Target, DEKNAAC104042 from Brettanomyces (possibly one domain of it): MPFTTTLATTIVPDFQILLTVPTNSDAHTIPITLHVSKEGANTKLGAYVYSIVDTRRSERTVYQSLLNNSDEESVDLAKKLGTLVSRRYSVPSYVSVSGEVGIEEYLPMSREVIRVIEEQGMS

Starting minibinder, 86 residues: MEDYRRRAREVRERYGDMAWLIASTYLDTLEKLERLERAAARNPEAAEKYRRILELREEVEEIYRELKEEYGEDAAYRILEELARQ

Backbone model:
């Protein structure tokens, strides 16, 4: 199996995380997808960000494209999560954030995302 | 730009990716707050901006508290100082 899709249970109430993580040695070519929803699958379409990292240079610059615009907070969070995931694991990522995600939720949620990805064998 | 990227890398290497995430969010939110405060000073009758200023002040305090709770007060200060240097 080249990848696994995981629906993670978050310790933050009312959030759902849908995560797709590559499971083989070619993980750096298969992107991580991350969808965060506060109000379930029926919320309006939120921010959607594509991120890639330039692994040929020591700076490891992340380049991002906004695939769907939204409110400033959701876009900022999607960009930060995309930067985190793509830089940490050296893979492309697709990140969406929909619903109202506050500061008290997004930091624990970010820790949960890292935990789930690393349970799938990425580090 | 290049100096910031180097300092961000050092923060990530010394304190981890989460420290970078929390600290950069604090600094970005503080910048938004300062911009809005300057705009409100130029037009003090804009009630909408005043309400947003109060919201951003609360967010800044909450993010700083999270950084402090995770890393301790001394490390939180050092992380922010390092990342904010010009």
């Amino acid at each position: 199996m080249p990848f696994t899709t995981t629906l993670a249970t978050t310790i933050v109430p009312d959030f759902q995380i849908l995560l797709t993580v590559p499971t083989n040695s070619d993980a750096h070519t298969i992107p991580i997808t991350l969808h965060v929803s506060k109000e379930g699958a029926n919320t309006k379409l939120g921010a959607y960000v594509y991120s890639i990292v330039d692994t040929r240079r020591s700076e490891r610059t992340v380049y991002q494209s906004l695939l769907n615009n939204s409110d400033e907070e959701s876009v900022d969070l999607a960009k930060k999560l995309g930067t985190l995931v793509s830089r940490r694991y050296s893979v492309p990522s697709y990140v969406s954030v929909s619903g109202e995600v506050g500061i008290e939720e997004y930091l624990p949620m970010s820790r949960e995302v890292i935990r789930v990805i690393e349970e799938q064998g990425m580090s | 730009m290049e100096d910031y990227r180097r300092r961000a890398r050092e923060v990530r290497e010394r304190y981890g990716d989460m420290a970078w995430l929390i600290a950069s969010t604090y600094l970005d939110t503080l910048e938004k707050l300062e911009r809005l405060e300057r705009a409100a000073a130029r037009n003090p009758e804009a009630a909408e901006k005043y309400r947003r200023i109060l919201e951003l002040r609360e967010e800044v305090e909450e993010i700083y508290r999270e950084l402090k709770e995770e890393y301790g007060e001394d490390a939180a200060y050092r992380i922010l100082e390092e990342l904010a240097r010009q």

The site is mostly helical. Binder helix 2 lies across target K80, T83, L84, Y106 and L107, with salt bridges from D17 to target R88 and from D28 to target K80. Helix 3 runs past target I103, E104 and R111, and helix 1 reaches target R87. Residues belong to the binder unless marked as the target's.

All structures and binding effects here are computed, so take them as plausible guesses rather than measurements. Each mutant is made from, and compared with, the best design so far, called the parent sequence.

## Mutant 1: E66D

The predicted effect of E66D on target engagement is about nil. The helix 3 glutamate only grazes target L107, while aspartate packs against it and forms a salt bridge with target R111. K32 also meets target E72. The extra contacts bring no clear benefit, so E66 stays.

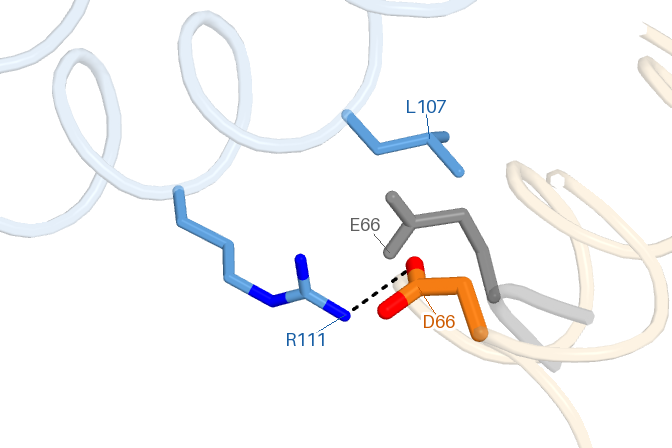
E66D near target L107 and R111, with the old side chain gray, the new one orange and target residues blue. Only one of the repeated predictions is pictured each time, with dashes for its possible hydrogen bonds; the text counts only contacts that most of the models share.

## Mutant 2: R5N and E70H

The R5N/E70H mutant's predicted affinity seems about the same as the parent sequence's. R5 on helix 1 brushes target T61, and E70 on helix 3 pairs with target R111. Histidine gives up that negative charge, but the mutant cannot be placed reliably, so its contacts are unknown. Neither swap is kept.

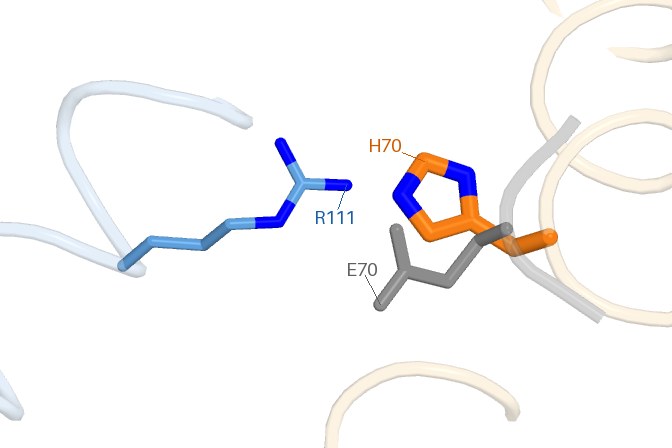
E70H beside target R111.

## Mutant 3: D17R

If D17R goes ahead, the parent sequence is expected to be the better binder. D17 on helix 2 rests on target L84 and pairs with target R88. A long, positive side chain plausibly fits poorly there, though the mutant's placement is too uncertain to tell. D17 stays.

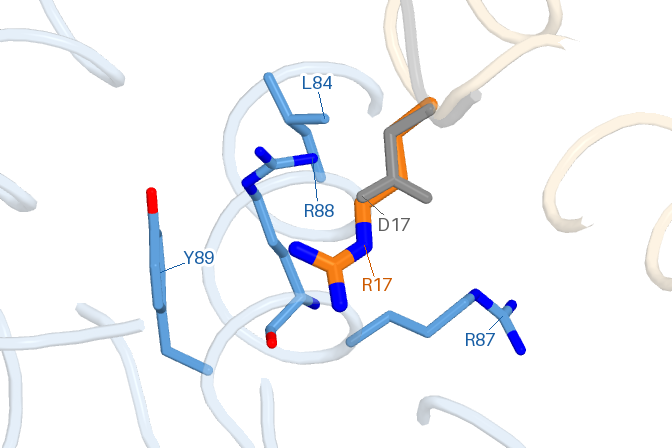
D17R laid onto the parent sequence's pose, near target L84, R87, R88 and Y89.

## Mutant 4: M18L

Predicted affinity for M18L is compromised. The helix 2 methionine lies against target S110, R111 and I114. Leucine is also hydrophobic, but being shorter and branched, it may follow that surface less well. No dependable pose is available to check this, and the swap is dropped.

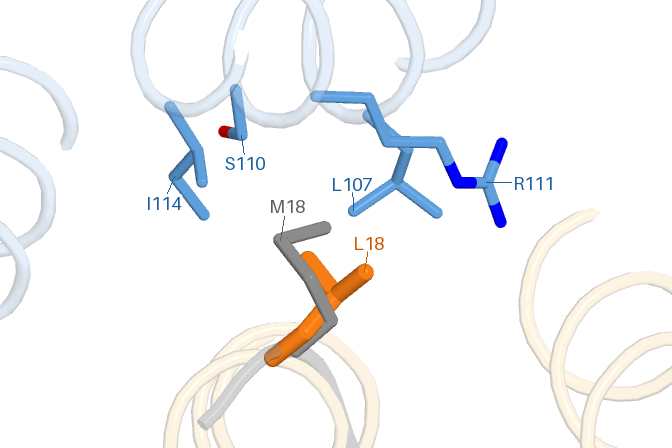
M18L with target L107, S110, R111 and I114.

## Mutant 5: I63L

The effect of I63L is improved predicted engagement. Both side chains reach from helix 3 to target I103, and elsewhere R35 gains a salt bridge with target E72. Leucine generally suits a helix better than beta-branched isoleucine, which may help, but the local contact doesn't explain the gain. I63L joins the parent sequence.

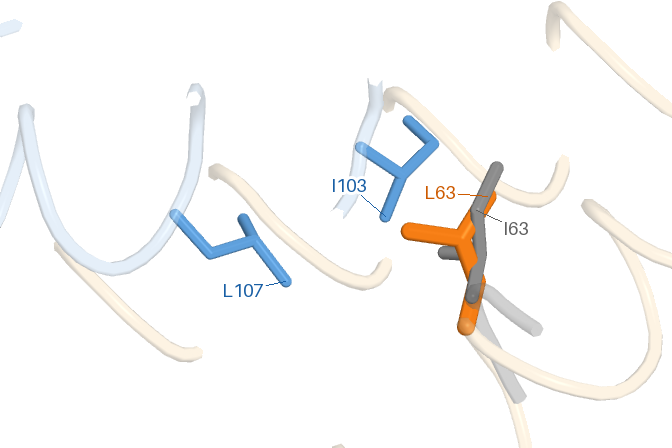
I63L with target I103 and L107.

## Mutant 6: R12M

The R12M mutant's modelled affinity appears higher than the parent sequence's. R12 on helix 1 presses against target R87, putting like charges together. Methionine keeps the packing and presumably relieves the repulsion. Meanwhile, M18 trades target S110 for target L84, and T25 loses a hydrogen bond to target Y106. R12M is carried forward.

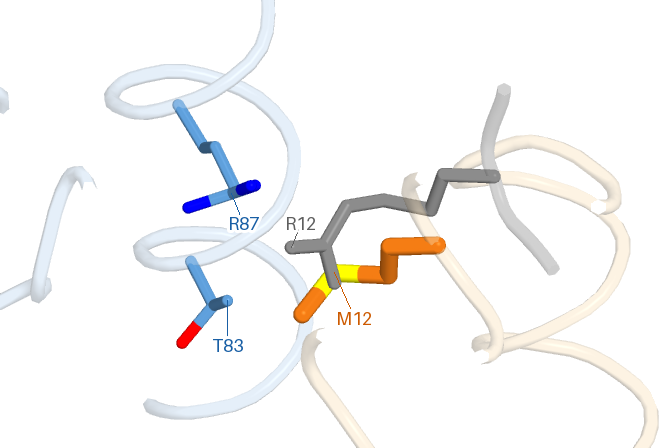
R12M with target T83 and R87.

## Mutant 7: E62D

With E62D in place, the parent sequence is predicted to be matched. E62 on helix 3 touches target I103 but sits near the like charge of target E104. The shorter aspartate makes no lasting contact, and M18 leaves target L84. Lost packing may offset reduced repulsion. E62 stays.

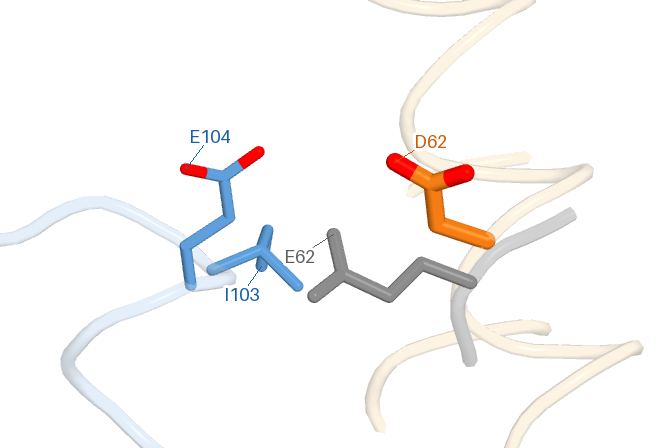
E62D with target I103 and E104.

## Mutant 8: M12K and L63K

Predicted affinity for M12K with L63K is severely compromised. M12 packs against target R87 and L63 against target I103, while the mutant has no trustworthy pose. One lysine could restore the repulsion and the other could put charge on a hydrophobic patch, but their shares cannot be separated. Both are dropped.

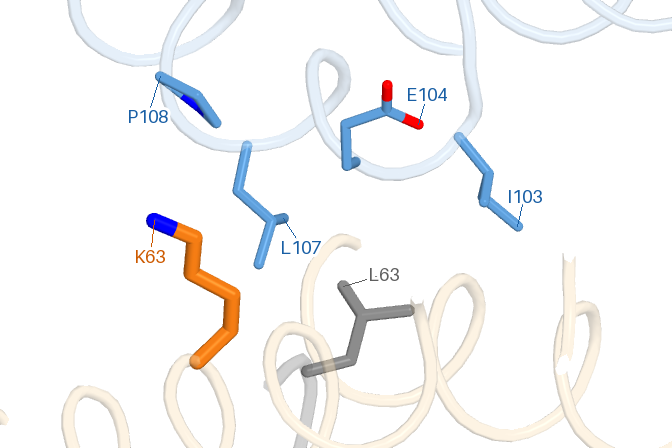
L63K with target I103, E104, L107 and P108.

## Mutant 9: D17A

The effect of D17A is greatly reduced predicted engagement. Alanine only skims target L84 and R88, giving up aspartate's packing and salt bridge. New contacts from R9 to target R87 and from T25 to target Y106 do not rescue it, although this alone doesn't prove the salt bridge essential. D17 stays.

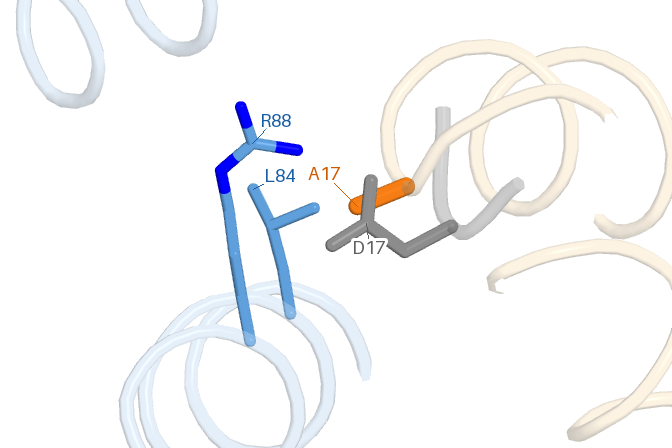
D17A with target L84 and R88.

## Mutant 10: L63F

The L63F mutant seemingly has the same predicted affinity as the parent sequence. Phenylalanine still sits on target I103, so there appears to be room for a ring. Elsewhere the changes are mixed: S24 gains a hydrogen bond to target K80, but E59 approaches the like charge of target E104. L63 stays.

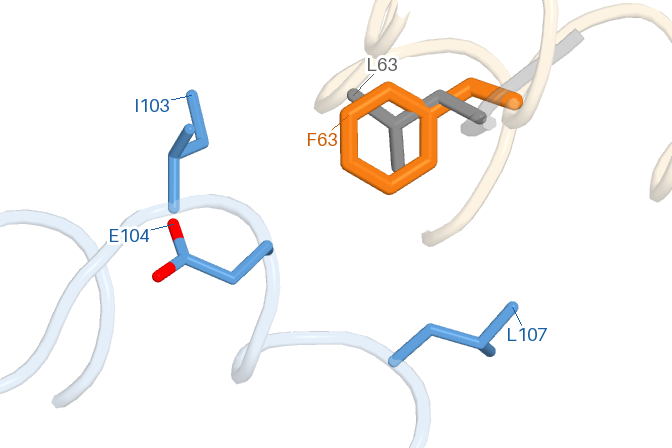
L63F with target I103, E104 and L107.

## Mutant 11: E70D

If E70D goes ahead, expect binding on a par with the parent sequence. E70 by now makes only glancing contact with target R111, and aspartate forms a salt bridge with it. Such pairs often add little when water competes for the charges, which may apply here. The swap is not kept.

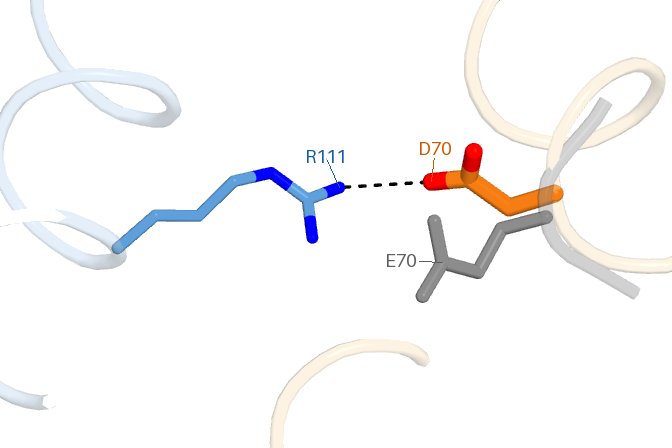
E70D beside target R111.

## Mutant 12: T25D

Computed affinity for T25D is badly compromised. T25 on helix 2 lightly touches target K80, I103 and Y106, and the mutant has no well-defined placement. A carboxylate may be costly to strip of water beside those hydrophobic side chains, even with a lysine nearby. T25 stays.

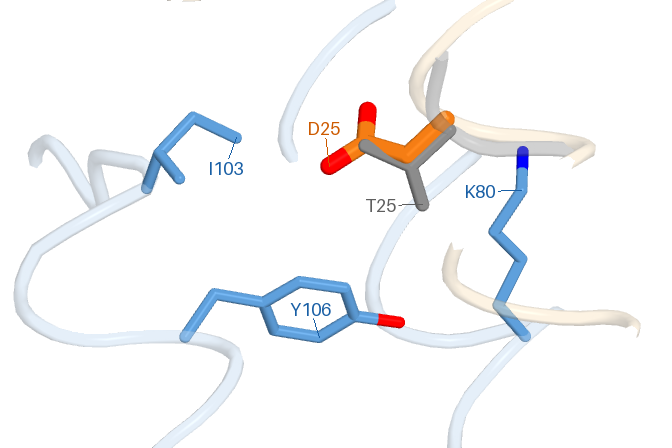
T25D laid onto the parent sequence's pose, near target K80, I103 and Y106.

## Mutant 13: D17G

D17G leaves predicted engagement comparable to the parent sequence's. Like alanine, glycine loses the salt bridge and hardly reaches target L84 or R88, so that pairing is not indispensable. Here M12 gains target T83 and M18 shifts to target S110. A small repositioning might compensate, but the contacts don't really explain why glycine is tolerated and alanine is not. D17 stays.

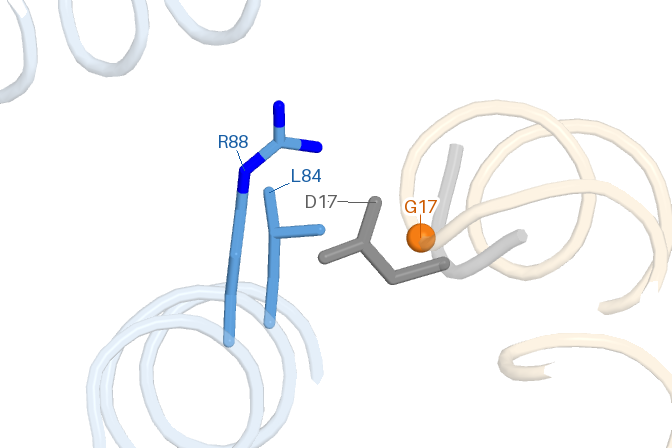
D17G with target L84 and R88.

## Mutant 14: L54K

The L54K mutant's modelled affinity looks the same as the parent sequence's. Neither side chain at this helix 3 position holds a contact with the target, which probably explains why so large a chemical change matters so little. L54 stays.

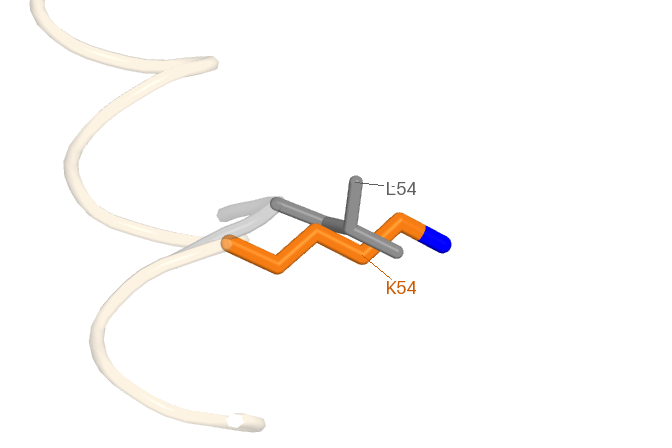
L54K, with no target residue close enough to draw.

## Mutant 15: L63A

Should L63A go in, the mutant is predicted to match the parent sequence. Alanine loses target I103 and just brushes target L107. New contacts elsewhere, including T25 with target L107 and S24 with target K80, may make up for that. Bulk at position 63 thus seems optional, but L63 stays.

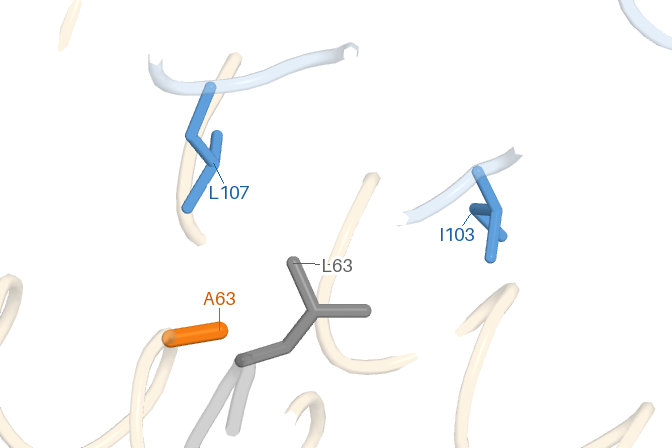
L63A with target I103 and L107.

## Mutant 16: E66Q and E70D

Predicted affinity for E66Q with E70D is essentially unaltered. In the current parent sequence, E66 lies on target L107 and pairs with target R111. Glutamine only grazes both, while D70 takes over the salt bridge. Target R111 seems able to accept a partner from either helical turn. Neither swap is kept.

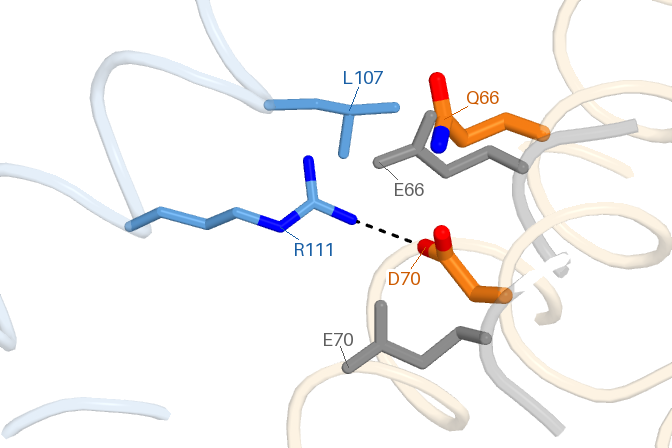
E66Q and E70D with target L107 and R111.

## Mutant 17: D17N and E70R

The joint effect of D17N and E70R is sharply reduced predicted engagement. Asparagine removes the charge that pairs with target R88, and arginine puts a positive charge at a position near target R111. Without a reliable pose or either swap tested alone, the loss cannot be assigned. Both are dropped.

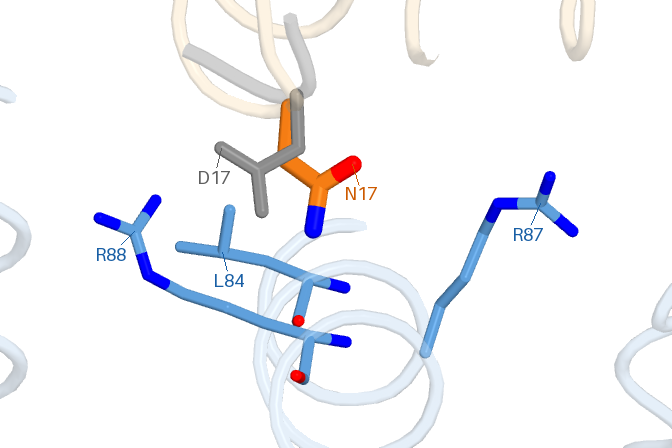
D17N laid onto the parent sequence's pose, near target L84, R87 and R88.

## Mutant 18: L21R

The L21R mutant's predicted affinity appears far lower than the parent sequence's. L21 on helix 2 nestles among target K80, Y106 and L107. Arginine would probably force a bulky charge into largely nonpolar packing, though the mutant's own contacts are uncertain. L21 stays.

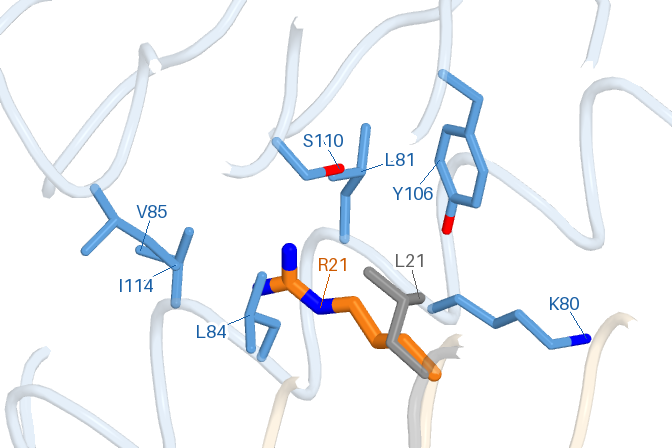
L21R laid onto the parent sequence's pose, near target K80, L84, Y106 and S110.

## Mutant 19: E59L and E62R

If E59L and E62R go ahead, the parent sequence is predicted to be outperformed by a wide margin. Both helix 3 glutamates touch target I103, with E62 close to the negative target E104. Afterwards, L59 packs against both target residues, while R62 has no steady partner. Elsewhere, M12 gains target T83, S24 hydrogen bonds to target K80, and L21 moves from target Y106 and L107 to target S110.

Better hydrophobic packing and less repulsion are a likely explanation, but neither swap can be credited alone. Both are carried forward.

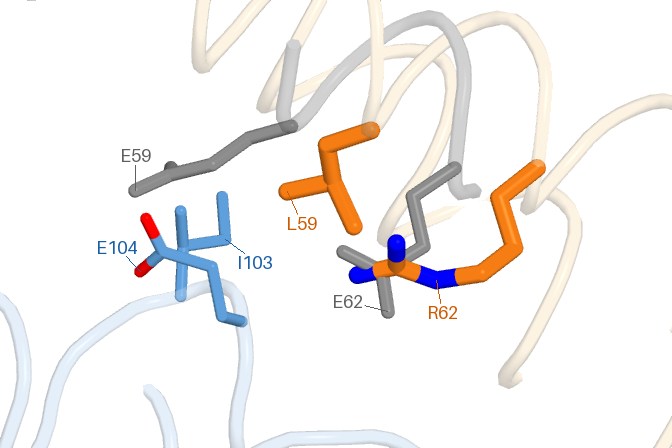
E59L and E62R with target I103 and E104.

## The best design and what the target wants

The best design carries R12M, E59L, E62R and I63L, and is predicted to bind far better than the start: MEDYRRRAREVMERYGDMAWLIASTYLDTLEKLERLERAAARNPEAAEKYRRILELRELVERLYRELKEEYGEDAAYRILEELARQ

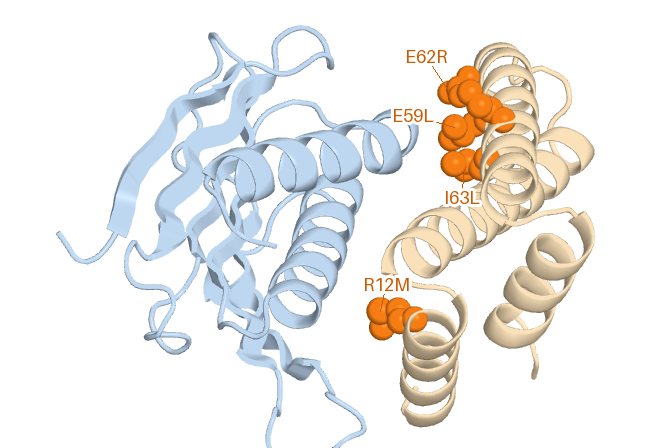
The final complex, with the target pale blue, the binder pale orange and the side chains changed from the start as orange spheres.

The predictions favor a largely nonpolar helix 2 face, made of M18, W20, L21, I22 and T25, with S24 and D28 as polar partners for target K80. They prefer methionine to leucine at 18 and strongly disfavor arginine at 21 or aspartate at 25. At 17, aspartate facing target L84 and R88 is the safe choice: glycine ties with it, but alanine and arginine fall behind.

Around that core, the predicted gains come with methionine at 12 against target R87, leucine at 63, and the combination of leucine at 59 and arginine at 62 near target I103 and E104. Position 63 also accepts phenylalanine or alanine. An acid at 66 or 70 can partner target R111, but rearranging that pair brings no predicted gain.

Overall, the predictions favor uncharged packing against target R87 and I103. Avoid lysines at 12 and 63 together, like charges facing target R87 or E104, and new charges in the middle of the helix 2 face.